The target is a MarR family transcriptional regulator (transcriptional regulator for hemolysin) from Halodesulfovibrio.

Target sequence: MSASLRDILRSAPREGGQKLGLTICEVSKIWRQLIDLRLMHLGVSNARWTVLLALNDFEKPVSQKVLAEYIGIEGPTLVRMLDRLESDGLVRRKPSKKDRRVKLVELCKKTDELLDSMLSVAIGIQKELIQGIPEQDLVTCHKVLLTIKDRLSTQLDKKSDHE

Starting minibinder sequence: PSERERVLAWLRGQFIFDLAQQDYQRLLRRLRRTRDPRRRRRLRRQLRRARRAMLNAIDNAERILERNQ

The two are predicted to dock like this:
Amino acid sequence: MSASLRDILRSAPREGGQKLGLTICEVSKIWRQLIDLRLMHLGVSNARWTVLLALNDFEKPVSQKVLAEYIGIEGPTLVRMLDRLESDGLVRRKPSKKDRRVKLVELCKKTDELLDSMLSVAIGIQKELIQGIPEQDLVTCHKVLLTIKDRLSTQLDKKSDHE
Amino acid sequence: PSERERVLAWLRGQFIFDLAQQDYQRLLRRLRRTRDPRRRRRLRRQLRRARRAMLNAIDNAERILERNQ
Repeated sequence: MSASLRDILRSAPREGGQKLGLTICEVSKIWRQLIDLRLMHLGVSNARWTVLLALNDFEKPVSQKVLAEYIGIEGPTLVRMLDRLESDGLVRRKPSKKDRRVKLVELCKKTDELLDSMLSVAIGIQKELIQGIPEQDLVTCHKVLLTIKDRLSTQLDKKSDHE
Repeated sequence: PSERERVLAWLRGQFIFDLAQQDYQRLLRRLRRTRDPRRRRRLRRQLRRARRAMLNAIDNAERILERNQ
């Protein structure tokens, strides 16, 4: 236990700083829960939303290997999700012309409407959450959160160098 | 970027992060129960992949939202 840690524990706490961290965590959790609750009515699981959102980021059909790496899940897990999505007509798979052992994945046309519906839910929630809050308060809050984000990112970069 | 592009980038980041985090927790629980060194090495590689995807989800969202004014 270093002397700097002992000094931090003995210093007077900053009232706003300690409350702010807990509040940020609670807001993030509840906001995501509200998105999940409202998306349930569209009949698509969060895992399947993730695949559709990831595919939407690619301009061209993408290999299953690249997609799995992008999402951060195992190949067999992705294949089962793609089987379900293809059965629902939301994605299409076909062999690559360059290497027929490689399967390319792309969104079907009807998936655009589903993603638009998801967007409408997310945008609507954001508008509801800030309704009635003075513009100056929103601007100030955003600036404070950006500052905190930058400081957190810097500390994560230092810690990741030791892993 | 347009409002739609910003919201899409944010949603994508959140959903990828959560799925990778869920997979990370699942793999971590499996590692705790696994004693075979070869299986443990495979699980550690999978854990690193999931962690990288979580960090990349943050970075990719930030890249699209780089004009946060």

All structures and binding effects described here are computed rather than measured, so they may be mistaken.

## Position 22: glutamine to aspartate

What does Q22D, in the binder's first helix, do to the starting design? It is predicted to weaken binding. Neither Gln22 nor Asp22 makes steady contact with the target, so the contacts do not explain the loss. Aspartate generally suits a helix less well than glutamine, but that is only a possible cause. The starting design remains the current lead.

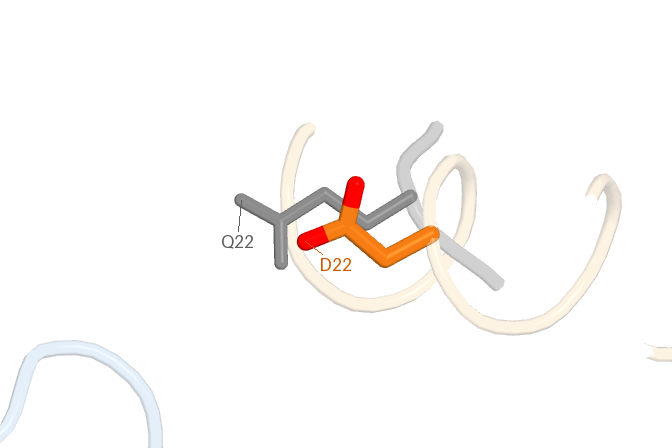
Q22D in close-up, with the old side chain in gray, the new one in orange and no target residue near enough to be drawn in blue. Here and below, any dashes link polar atoms that lie close in one sampled model; the text follows the consensus of the predictions, so the two can differ.

## Position 19: leucine to proline

How does the first helix respond to L19P? This mutant is predicted to weaken binding severely. Leu19 rests against the target's Thr50 and Ile73, whereas with proline the binder has no reliably modelled placement. Proline lacks leucine's reach and cannot donate the backbone hydrogen bond that a helix needs, so it probably disturbs both the packing and the helix. Leu19 stays.

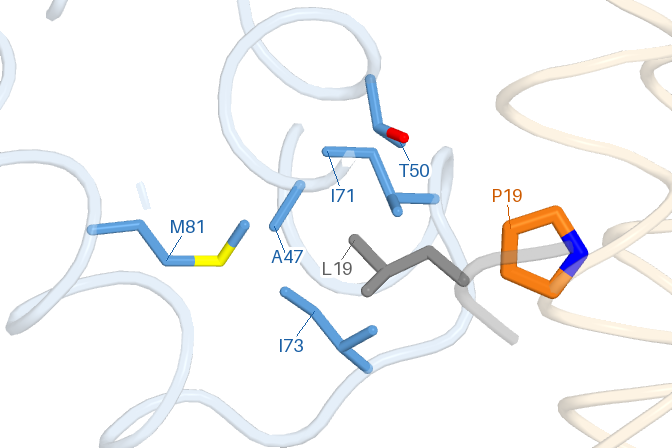
L19P beside the target's Ala47, Thr50, Ile71, Ile73 and Met81.

## Position 16: isoleucine to leucine

What follows from I16L, which exchanges one isomer for another? The change is predicted to weaken binding sharply. Ile16, in the first helix, fits against the target's Thr50, Tyr70 and Ile71, and the leucine mutant yields no dependable model of the complex. The two side chains are equally large and similarly hydrophobic, but isoleucine branches closer to the backbone. This patch seems to select for shape, and the current lead keeps Ile16.

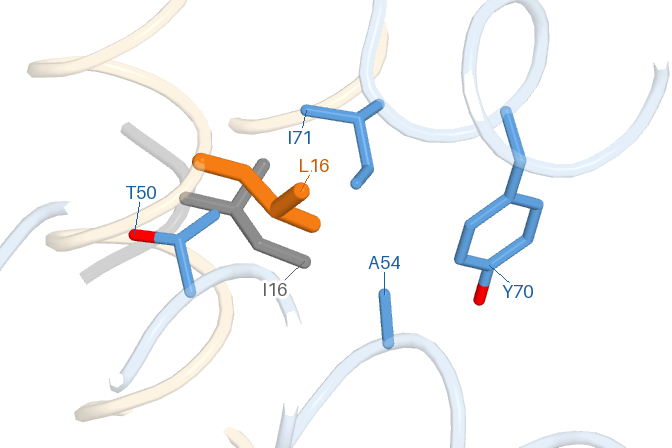
I16L with target residues Thr50, Ala54, Tyr70 and Ile71.

## Position 10: tryptophan to phenylalanine

Does the size of the aromatic ring matter in W10F? The smaller ring is predicted to weaken binding. Trp10, in the first helix, lies against the target's Ile35, while Phe10 only grazes the target's Trp31. The binder's Val7 also loses its contact with the target's Ile123. Tryptophan's larger surface may be needed to reach Ile35 and keep this part of the helix seated, and the change is dropped.

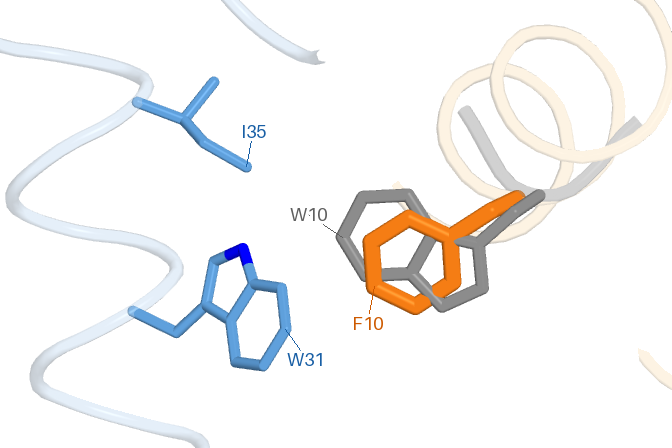
W10F near the target's Trp31 and Ile35.

## Position 8: leucine to aspartate

What happens when L8D puts a charge early in the first helix? It is predicted to weaken binding greatly. Leu8 makes a hydrophobic contact with the target's Leu119, and with Asp8 no trustworthy binding arrangement emerges. A carboxylate pressed against leucine would give up water without gaining a polar partner, which is a likely reason for the loss. Leu8 is retained.

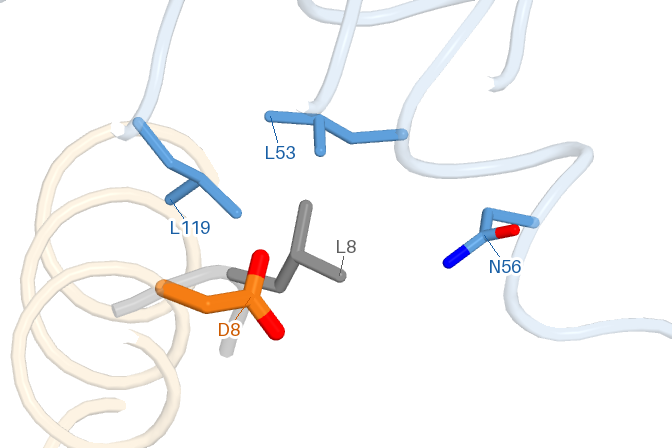
L8D alongside target residues Leu53, Asn56 and Leu119.

## Position 60: asparagine to arginine

What comes of N60R, in the binder's second helix? This change is predicted to strengthen binding. Asn60 hardly reaches the target's Tyr70. Arg60 lies against that tyrosine and hydrogen-bonds with it, including to its backbone. Arginine's length and its flat, donor-rich tip appear to suit an aromatic residue that asparagine is too short to engage. The mutant becomes the current lead.

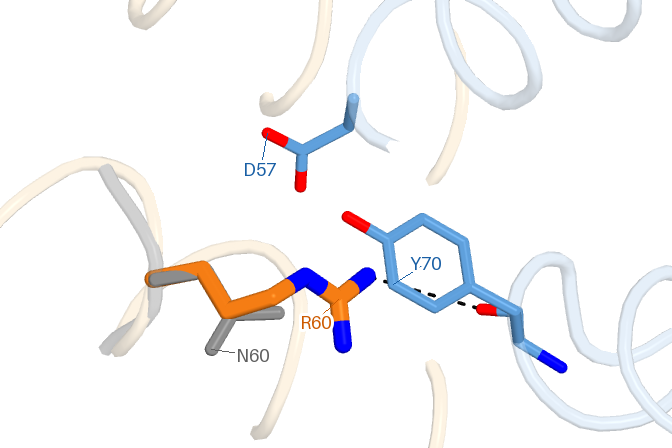
N60R with the target's Asp57 and Tyr70.

## Position 12: arginine to glutamine

With Arg60 in place, what is the effect of R12Q in the first helix? It is predicted to weaken binding by a wide margin. Arg12 lies along the target's Leu53 and Asp57 and forms a salt bridge with Asp57. Gln12 still touches both and adds a hydrogen bond to the backbone of Leu53, but it has no charge to pair with the aspartate. The salt bridge is apparently worth much more than this neutral substitute, so Arg12 stays.

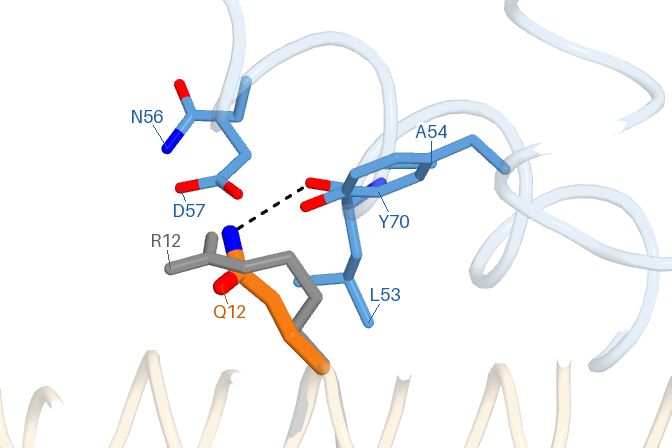
R12Q among target residues Leu53, Ala54, Asn56, Asp57 and Tyr70.

## Position 18: aspartate to valine

How does the current lead fare with D18V, also in the first helix? The mutant is predicted to weaken binding substantially. Asp18 forms a salt bridge with the target's Arg32, whereas Val18 can only lean against it. New contacts appear elsewhere: the binder's Trp10, Arg12 and Phe15 meet the target's Trp31, Ala54 and Ile35, respectively. This extra packing seems unable to repay the lost charge pair, and the change is discarded.

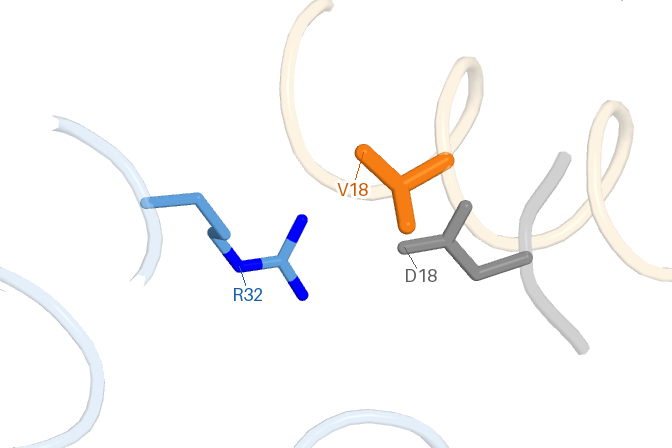
D18V next to the target's Arg32.

## Position 12: arginine to phenylalanine

What does an aromatic ring do at position 12, as in R12F? It is predicted to weaken binding drastically. Arginine's packing on the target's Leu53 and its salt bridge with Asp57 give way to a complex that cannot be modelled with confidence. Phenylalanine is bulky and rigid, and like glutamine it is uncharged. Together the two mutants suggest that a positive charge facing Asp57 is what counts. The current lead keeps Arg12.

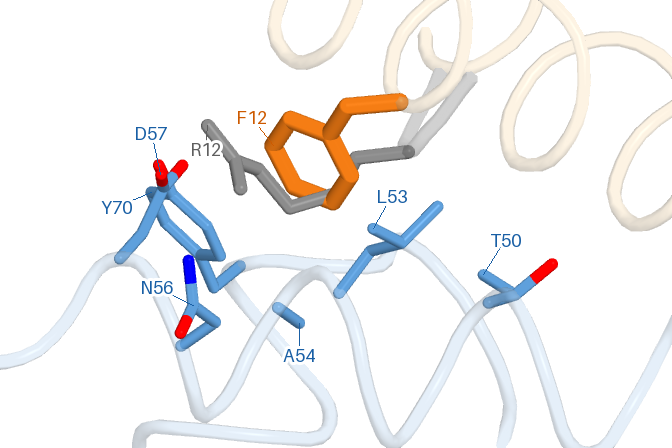
R12F surrounded by the target's Thr50, Leu53, Ala54, Asn56, Asp57 and Tyr70.

## Position 23: aspartate to tyrosine

What results from D23Y, further along the first helix? The change is predicted to strengthen binding. Asp23 touches Ile73 in a target loop but holds its negative charge close to the target's Glu74. Tyr23 packs against both residues and hydrogen-bonds to Glu74. The gain could come from removing the repulsion, from adding the new interactions or from both, and this mutant cannot separate them. Carrying Arg60 and Tyr23, it becomes the current lead.

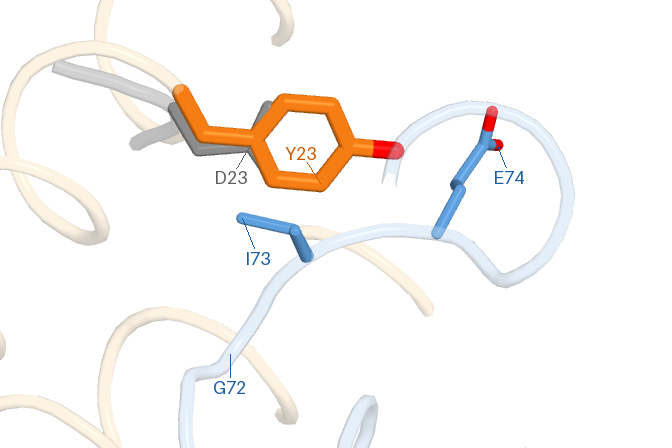
D23Y beside target residues Gly72, Ile73 and Glu74.

## Position 22 in a new background

What does Q22D do now that Arg60 and Tyr23 are present? This time it is predicted to leave binding about the same. Again neither glutamine nor aspartate has a lasting contact with the target, although the binder's Leu11 picks up a contact with the target's Leu53. Whether that accounts for the difference from the earlier result is unclear. A change's effect can depend on the surrounding sequence, and with nothing gained here, Gln22 stays.

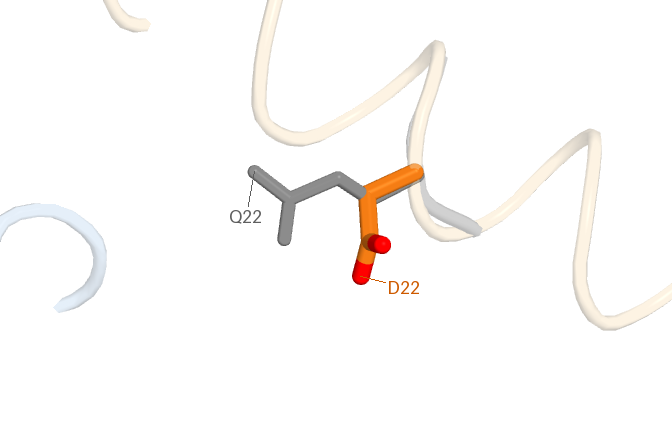
Q22D, with no target residue close enough to be shown.

## Position 60: arginine to asparagine

What happens if R60N restores the original residue while Tyr23 remains? The reversal is predicted to weaken binding. Arg60 packs against the target's Tyr70 and hydrogen-bonds to it, while Asn60 once more only brushes it. Arginine is thus favored with either aspartate or tyrosine at binder position 23, which supports a contribution of its own. The current lead holds on to Arg60.

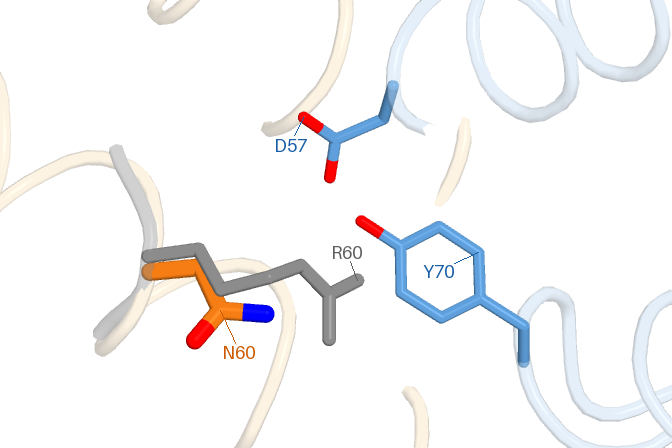
R60N near the target's Asp57 and Tyr70.

## Position 4: arginine to lysine

Does the kind of positive side chain matter in R4K, near the start of the first helix? Predicted binding is essentially unchanged. Arg4 forms a salt bridge with the target's Asp116 and rests on Leu119. Lys4 loses the bridge and only skims the target's Leu119 and Ile123, while the binder's Glu3 gains a contact with Ile123. Either that compensates, or this salt bridge at the end of the helix contributes little. Arg4 is kept.

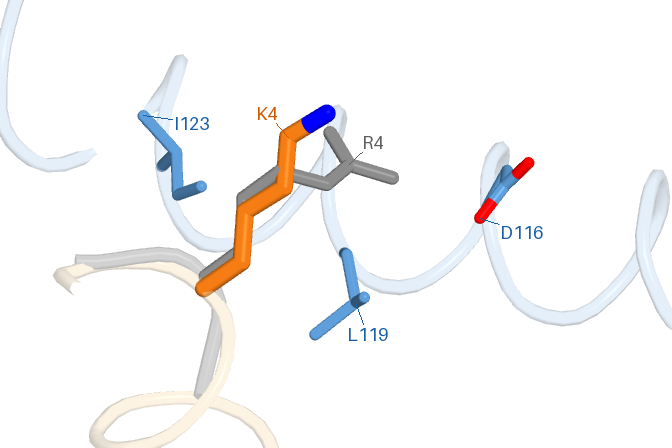
R4K with target residues Asp116, Leu119 and Ile123.

## Position 42: arginine to valine

What is the consequence of R42V in the second helix? It is predicted to make little difference to binding. Arg42 has only a glancing contact with the target's Glu74, and Val42 has no steady contact at all. Opposite charges that hardly meet probably offer little to lose. The current lead stands.

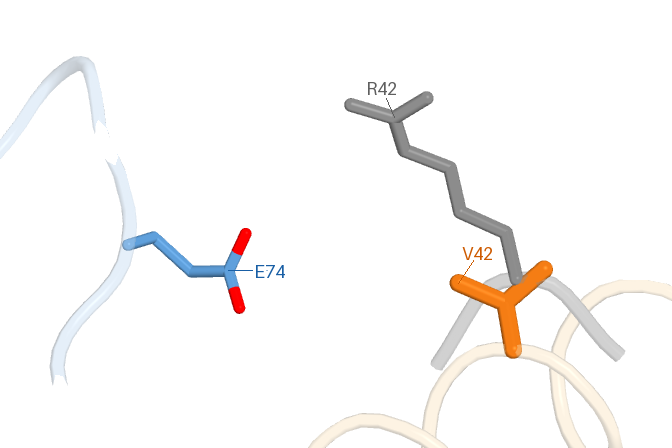
R42V and the target's Glu74.

## Position 66: glutamate to aspartate

How does E66D, which shortens an acid near the end of the second helix, affect the design? Binding is predicted to stay much as it was. Glu66 forms a salt bridge with the target's Lys149, which the shorter Asp66 scarcely reaches. The pair may be exposed enough for water to screen its attraction. The change is not carried forward.

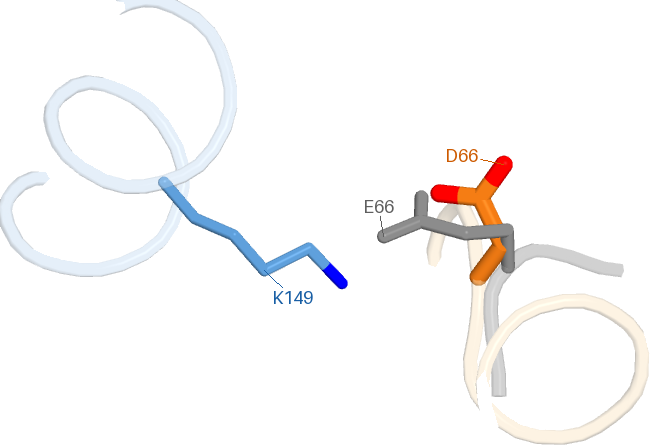
E66D beside the target's Lys149.

## Position 14: glutamine to glutamate

What does Q14E do by adding a negative charge to the first helix? It is predicted neither to strengthen nor to weaken binding appreciably. Gln14 just touches the target's Arg32, and Glu14 forms a salt bridge with it. Since the binder's Asp18 already pairs with that arginine, another acid may have little to add. Gln14 remains.

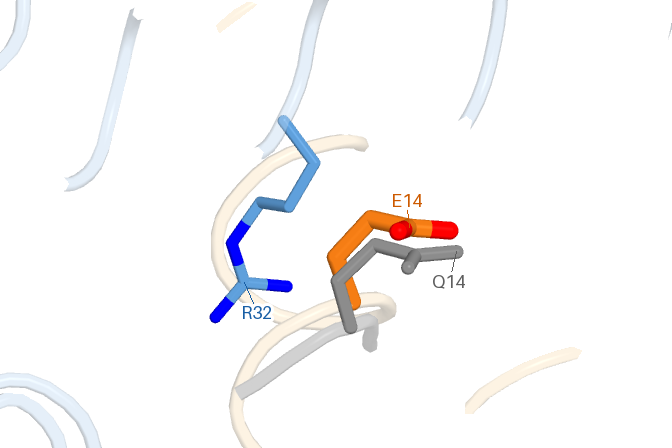
Q14E next to the target's Arg32.

## The resulting design

The best design overall carries N60R and D23Y. It is predicted to bind far more strongly than the starting design, and its interface is modelled with confidence.

Final sequence: PSERERVLAWLRGQFIFDLAQQYYQRLLRRLRRTRDPRRRRRLRRQLRRARRAMLNAIDRAERILERNQ

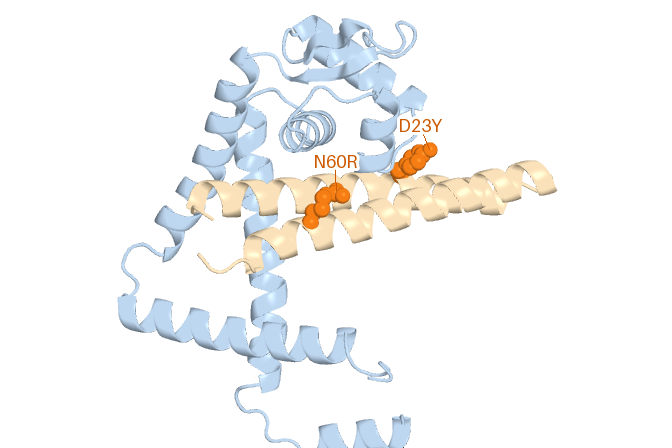
The whole final complex, with the target in pale blue, the binder in pale orange and the side chains that differ from the start as orange spheres.

## What this target asks of a binder

The predictions favor an intact first helix with a closely fitted hydrophobic face. The binder's Leu8 meets the target's Leu119, Trp10 reaches Ile35, Ile16 fits against Thr50, Tyr70 and Ile71, and Leu19 covers Thr50, Ile71 and Ile73. The binder's Val7, Leu11 and Phe15 complete this face, with Phe15 nestled among target residues including Leu39, Trp49, Leu53 and Met118. These three were never changed, so their importance is inferred from contacts alone.

Two charged binder positions are strongly favored: arginine at 12 for the target's Asp57, and aspartate at 18 for its Arg32. Predicted binding also benefits from tyrosine at 23, against the target's Ile73 and Glu74, and from arginine at 60, which reaches its Tyr70. Binder positions 4, 14, 42 and 66 tolerate the changes tried, so a salt bridge seen in a model need not be an important one.

The predictions argue against proline at binder position 19, aspartate at 8, a smaller ring at 10, uncharged replacements at 12 or 18, and an acid at 23 facing the target's Glu74. They also caution against trusting a change because it looks conservative, since even leucine in place of the binder's Ile16 carries a large predicted cost.